# Side-chain requirements of a minibinder against a Bacillaceae glyoxalase-family protein

A binder at this site has to cover aliphatic and aromatic side chains while accommodating the tyrosine hydroxyls, amides and positive charges among them. The target is a Bacillaceae protein of the glyoxalase/bleomycin resistance protein/dioxygenase superfamily, and the binder is a 63-residue miniprotein. Every structure and outcome described here is computed, and none is measured.

Target sequence: MFKFHHIGLACKNLEKEIKMHEKLNYFRESQIFEDANQKIKGVFMKNGEFRIELLEALNKDSPINNYLKKGIRMYHQCFTTENLDVAIKFLINEGAVLVAEPIEAVAFNKRKIAFLYLRTQMLIELIEE

Starting binder sequence: SMKASDAFSPKTLKLLRAIFDDNYNPEEAPEGETVDESFEDEAEFILDALLFAGYTYEQIKRF

The predicted pose of the binder on its target:
């Protein structure tokens, strides 16, 4: 039902972080993307089956700065699922909270995404295949 | 400035609060109840992730 996709990582400097993760045998999987509305830029990197999404604030107003100030770096896991509605129903039955309606995500070629807060207080993202 | 918890619907906040705090009873919570600072920090954490993912405040509030 769930296949690992990525871990989201907030960082202070995307270029330096890319270079550091290359030394850890990660390779860039995507071009650097920017989103002026969300005030972020980012990149996907992969080492084998392990994928990370690195995110940097474009300016001081980015919500990423709140994470960095609090010492948070790894802020969510993301999984793909074949049927988003089925996966959401399953997790709600396990005590999770769907925190907003599913939307089409531009970052994933308009595939549907959802965010759930697990009963164990862990935030996860789902992407419909 | 606006509090992060204000971005969520009352229904969503009650459900999240119930996970966050074992002593919280959503059936007995008064209307307009002030949320504590630790839950407000958690609400901000969740809100920021939604905004990163491309959610708008309207999409979050309506739910």
């Amino acid at each position: 039902m769930f296949k690992f996709h990525h871990i989201g990582l907030a960082c202070k400097n995307l270029e330096k972080e890319i270079k550091m993760h290359e030394k850890l045998n990660y390779f860039r999987e995507s071009q650097i993307f920017e989103d002026a509305n969300q005030k972020i830029k980012g990149v996907f990197m992969k080492n084998g089956e392990f994928r990370i999404e690195l995110l940097e604030a474009l300016n001081k107003d980015s919500p990423i700065n709140n994470y960095l100030k609090k010492g948070i770096r790894m802020y969510h896991q993301c999984f793909t699922t074949e049927n988003l509605d089925v996966a959401i129903k399953f997790l709600i039955n396990e005590g999770a909270v769907l925190v907003a309606e599913p939307i089409e995500a531009v970052a994933f070629n308009k595939r549907k995404i959802a965010f759930l807060y697990l009963r164990t207080q862990m935030l996860i993202e789902l992407i419909e295949e | 400035s606006m509090k992060a918890s204000d971005a969520f619907s009352p229904k969503t906040l009650k459900l999240l609060r119930a996970i966050f705090d074992d002593n919280y009873n959503p059936e007995e919570a008064p209307e307009g109840e002030t949320v504590d600072e630790s839950f407000e920090d958690e609400a901000e954490f969740i809100l920021d992730a939604l905004l990163f993912a491309g959610y708008t405040y309207e999409q979050i509030k309506r739910f």

Binder helix 1 lies against target Val97, Val99 and Tyr117. Helix 2 spans both these strand and loop surfaces and the target helix bearing Pro63, Asn66, Tyr67 and Lys70. Each candidate carries one replacement in the binder, made in the running best.

## Helix 2 and the following loop

Following Ile46Tyr, predicted binding to the target is greatly reduced. Binder Ile46 packs from helix 2 against target Val99 and Tyr117, and the tyrosine candidate has no reliable bound structure. A large phenolic ring may not fit that space.

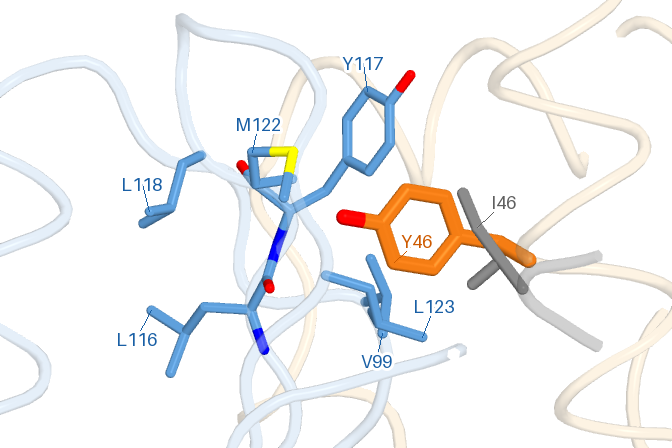
Ile46Tyr is overlaid on the earlier pose near target Val99 and Tyr117, with the old side chain gray, the new one orange and target residues blue. Throughout, dashed lines are the polar contacts of just the one model drawn; the text counts only contacts that most of the models share.

Introduced into the running best, Glu44Asp produces a large predicted loss in binding. Glu44, on binder helix 2, forms a hydrogen bond with target Asn66 and a salt bridge with Lys70. The candidate's placement is uncertain, but aspartate keeps the charge with one methylene less, which suggests that reach matters.

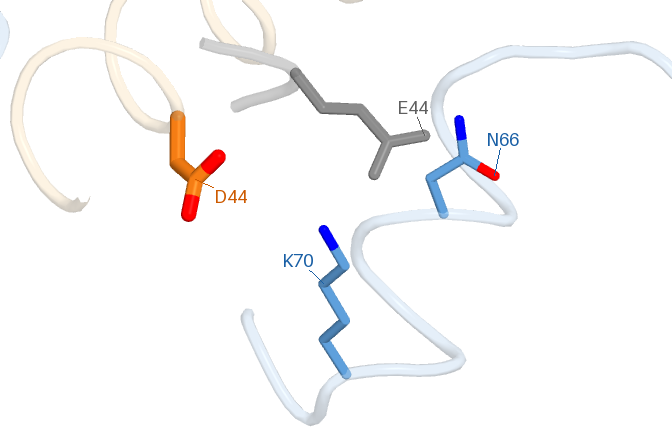
Glu44Asp is overlaid on the earlier pose beside target Asn66 and Lys70.

For Tyr55Phe, the computed result is a gain in binding over the running best. This binder loop residue keeps its packing against target Ala100, Ile103, Ile113 and Phe115 and gives up a hydrogen bond to the Glu101 backbone. Such a nonpolar patch may suit a ring with no hydroxyl to desolvate. Elsewhere, binder Phe20 gains contact with target Tyr117 as binder Glu42 loses it, and binder Thr12 leaves target Val99. Phe55 is carried forward.

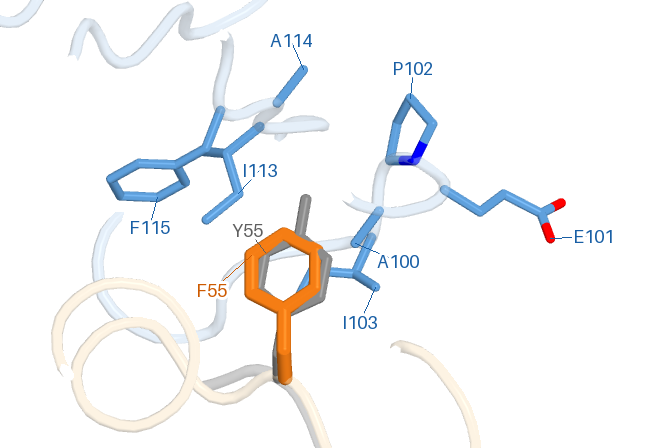
Tyr55Phe is shown among target Ala100, Glu101, Ile103, Ile113 and Phe115.

## The surface around target Val99 and Tyr117

There is reason to expect that Ile46Asn makes binding much weaker. No dependable pose emerges for this candidate. An amide at the isoleucine's position would probably shed water without restoring the nonpolar contact with target Val99 and Tyr117.

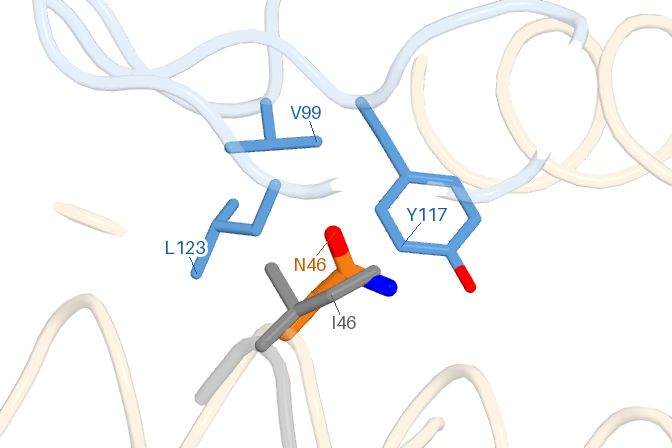
Ile46Asn is superimposed on the earlier pose near target Val99, Tyr117 and Leu123.

Compared with the running best, the Leu16Tyr candidate is predicted to bind far worse. Leu16, on binder helix 1, rests against target Val97 and Tyr117. Tyrosine may crowd this junction, although its contacts cannot be assigned with confidence.

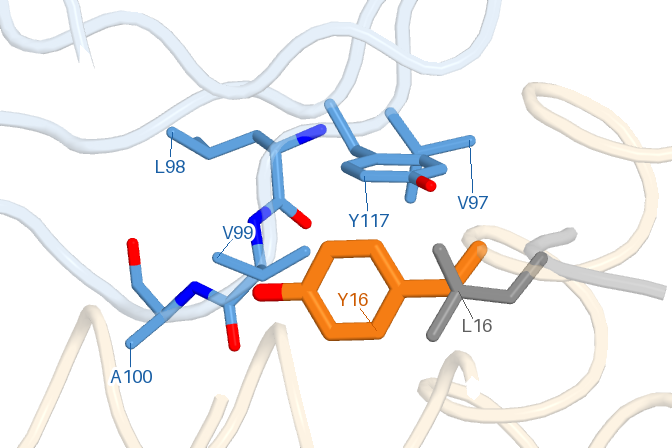
Leu16Tyr is overlaid on the earlier pose near target Val97, Val99 and Tyr117.

Following Ile46Val, modelled binding falls sharply, and the bound arrangement becomes uncertain. Valine remains nonpolar and β-branched but offers one carbon less to target Val99 and Tyr117. Together with the tyrosine and asparagine results, this suggests that binder position 46 needs a close match of shape as well as hydrophobicity.

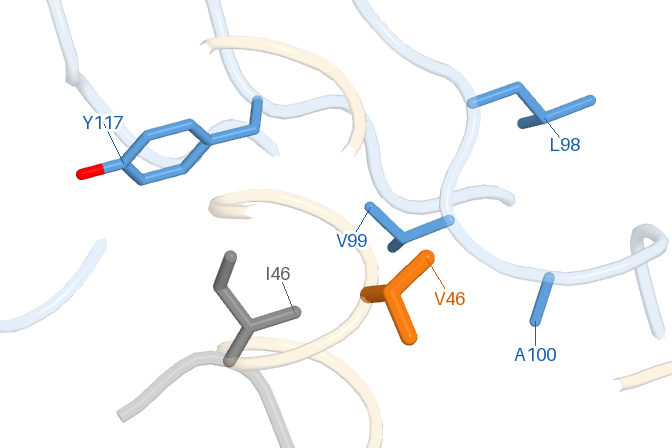
Ile46Val is superimposed on the earlier pose beside target Val99 and Tyr117.

Placed in the running best, Phe8Ile produces a large loss in predicted binding. Phe8 lies in a binder loop and only grazes target Val99, and the candidate cannot be placed reliably. The contacts do not explain the loss, though the ring might support the binder's own fold.

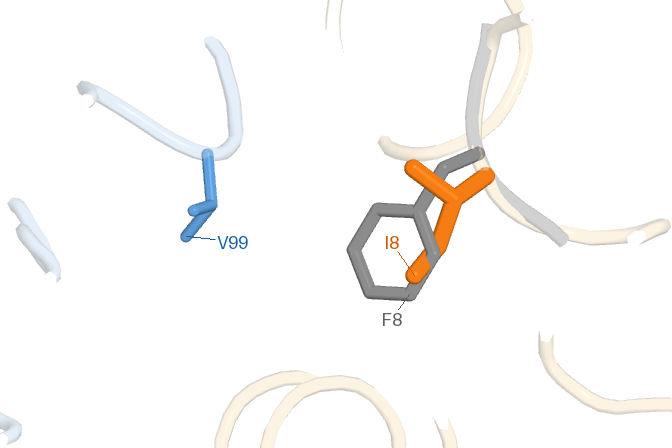
Phe8Ile is shown near target Val99.

When binding is computed for Leu50Lys, the result is a large loss relative to the running best. Leu50, on binder helix 2, covers target Val99, Ala100 and Phe115. The lysine candidate lacks a trustworthy pose, plausibly because none of these side chains can compensate for a buried charge.

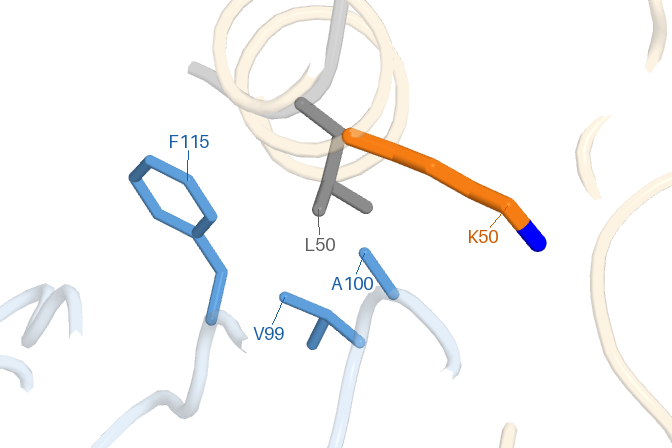
Leu50Lys is shown with target Val99, Ala100 and Phe115.

## The target helix at Asn66

Asp48Phe is expected to make binding much weaker. From binder helix 2, Asp48 lies against target Pro63, Asn66 and Tyr67 and forms a hydrogen bond with Asn66. The new contacts are unresolved, but phenylalanine cannot make that side-chain bond and may also be too bulky.

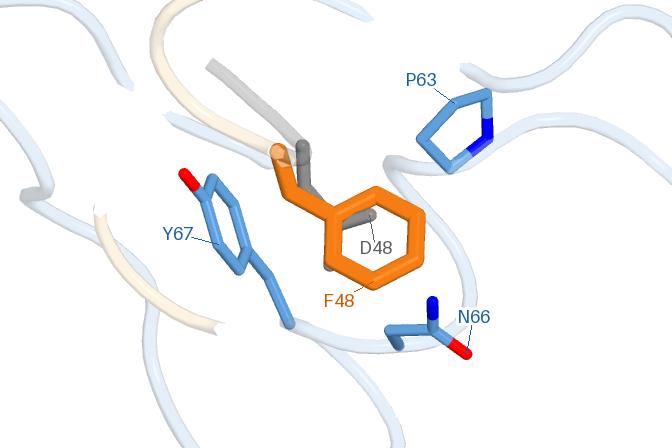
Asp48Phe is overlaid on the earlier pose beside target Pro63, Asn66 and Tyr67.

## The target strands and adjoining loop

Assessed against the running best, Leu15Trp has far worse predicted binding. Leu15, on binder helix 1, contacts target Val97, whereas the tryptophan candidate has no well-defined position on the target. The broad, rigid indole may be hard to accommodate there.

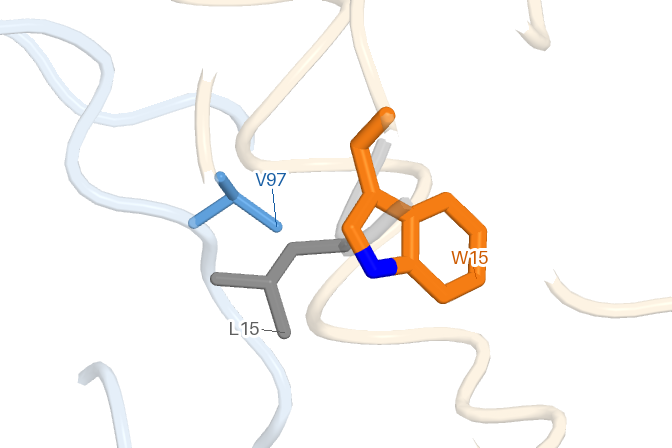
Leu15Trp is superimposed on the earlier pose next to target Val97.

Following Phe55Leu, computed binding is strongly reduced. The binder's ring spans target Ala100, Ile103, Ile113 and Phe115, and no convincing complex is obtained with leucine. Since tyrosine and phenylalanine both cover this patch, the size and flatness of an aromatic ring appear to matter.

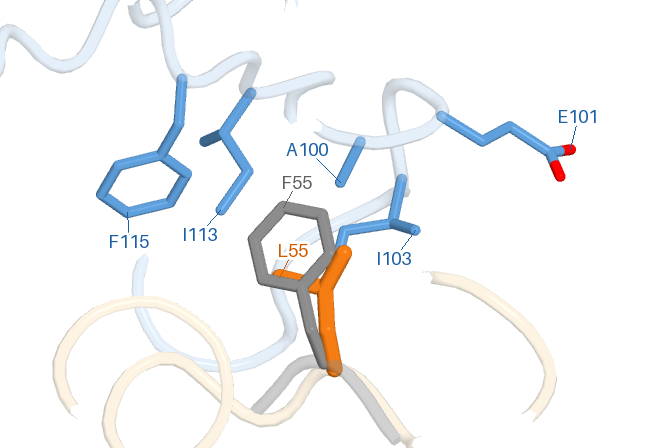
Phe55Leu is shown among target Ala100, Ile103, Ile113 and Phe115.

Introduced into the running best, Leu16Val produces a large predicted gain in binding. The shorter side chain keeps contact with target Tyr117 and gives up Val97. Binder Thr12 regains target Val99, while binder Asn23 now forms a hydrogen bond to the backbone of target Arg119 and packs against Gln121. Binder Phe20 leaves target Tyr117 and Gln121, and binder Asp48 loses its packing against target Asn66. A compact residue may let helix 1 settle more favorably, which also fits the loss with tyrosine here. Val16 is carried forward with Phe55.

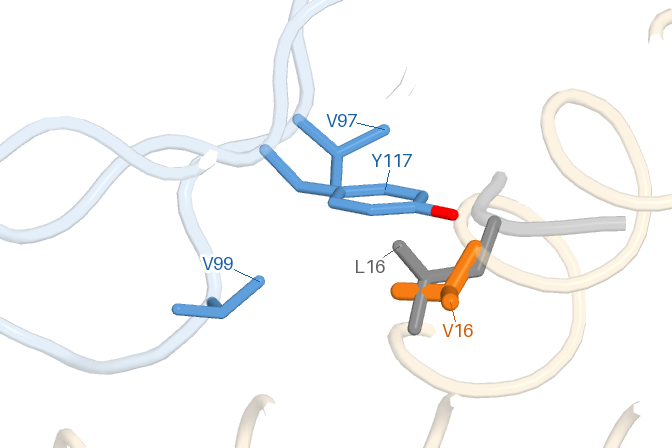
Leu16Val is shown with target Val97, Val99 and Tyr117.

## The surface around target Tyr67 and Lys70

For Phe52Met, the modelled result is a gain in binding over the running best. Phe52, on binder helix 2, contacts target Leu55, Pro63, Ile64, Tyr67 and Tyr75. Methionine keeps all but Leu55, reaches target Ile40 and adds a backbone hydrogen bond with target Gln38. Its flexible chain may follow this surface better than a rigid ring does. At target Asn66, binder Asp48 recovers its packing and binder Glu44 loses its hydrogen bond. Met52 joins the running best.

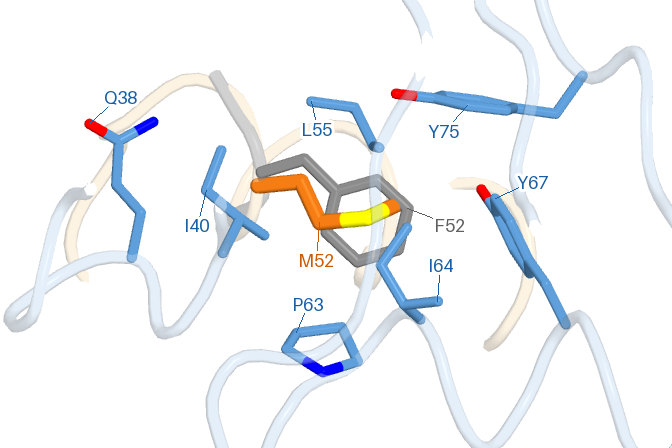
Phe52Met is shown among target Gln38, Ile40, Leu55, Pro63, Ile64, Tyr67 and Tyr75.

There is reason to expect that Asp48Val greatly weakens binding. Valine cannot reproduce the aspartate's hydrogen bond to target Asn66, and the candidate's binding mode is undetermined. With both a small and a large hydrophobic residue disfavored, lost polarity is a likelier common cause than bulk.

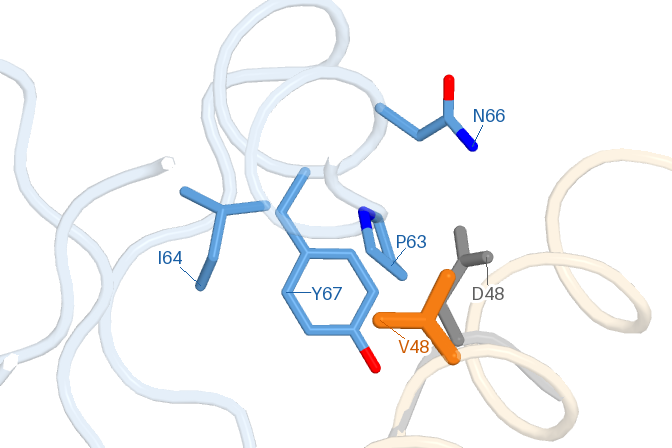
Asp48Val is overlaid on the earlier pose near target Pro63, Asn66 and Tyr67.

Set against the running best, Phe45His is judged about equivalent in predicted binding. At this position on binder helix 2, both rings contact target Tyr67, Ile72 and Tyr75, and a backbone hydrogen bond with Tyr67 persists. Histidine loses target Leu123 but forms a hydrogen bond to the Tyr75 backbone, while binder Ile46 and Ala49 pick up target Leu123 and Phe115, respectively. These exchanges may cancel out, and Phe45 is retained.

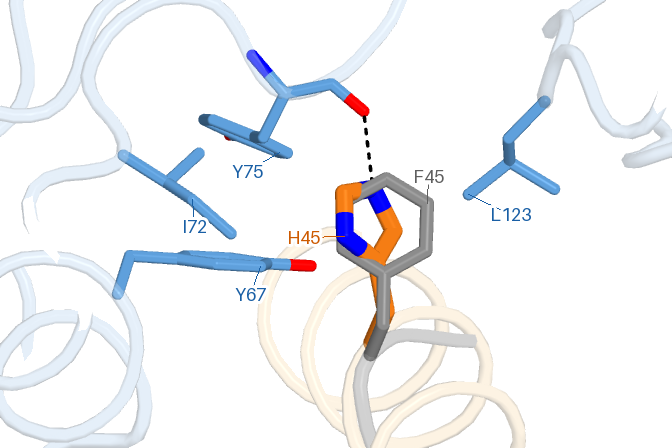
Phe45His is shown with target Tyr67, Ile72, Tyr75 and Leu123.

Following Asp41His, predicted binding is essentially unaltered. Asp41, on binder helix 2, forms a salt bridge with target Lys70, which histidine only brushes. The bridge may be dispensable because binder Glu44 pairs with the same lysine. Asp41 stays in the running best.

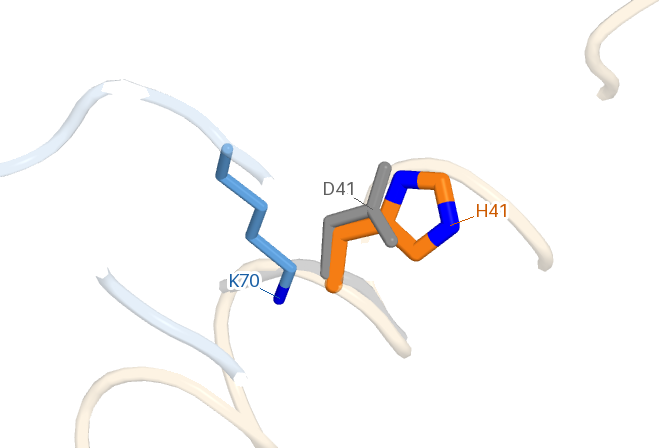
Asp41His is shown beside target Lys70.

## The whole interface

The best design overall combines Leu16Val, Phe52Met and Tyr55Phe. It is predicted to bind far better than the starting design, and its interface is modelled with confidence.

Final binder sequence: SMKASDAFSPKTLKLVRAIFDDNYNPEEAPEGETVDESFEDEAEFILDALLMAGFTYEQIKRF

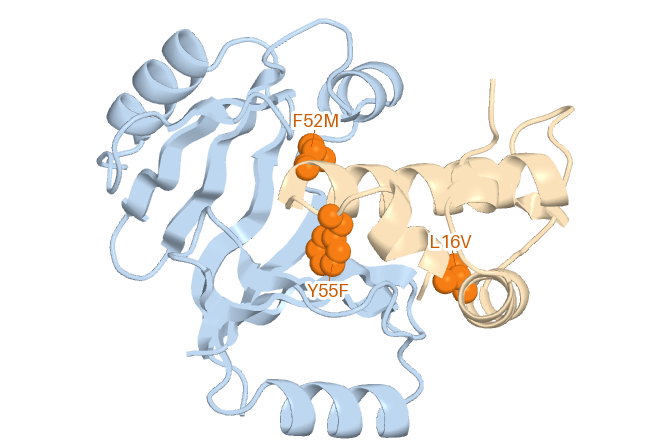
The final complex is shown with the target pale blue, the binder pale orange and the side chains that differ from the start as orange spheres.

The predictions favor closely fitted nonpolar side chains over the target's strands and adjoining loop. In the binder, this means valine at 16 and isoleucine at 46 against target Tyr117, leucine at 15 against target Val97, and leucine at 50 with phenylalanine at 55 against target Phe115. Near target Tyr67 and Tyr75, they favor methionine at binder position 52 and accept either phenylalanine or histidine at 45.

Among the polar contacts, they favor binder Asp48 at target Asn66 and the full length of binder Glu44 at target Lys70, while position 41 tolerates histidine. They disfavor bulky rings at binder positions 15, 16 and 46, a smaller or polar residue at 46, lysine at 50, hydrophobic residues at 48, and aliphatic substitutes for the rings at 8 and 55.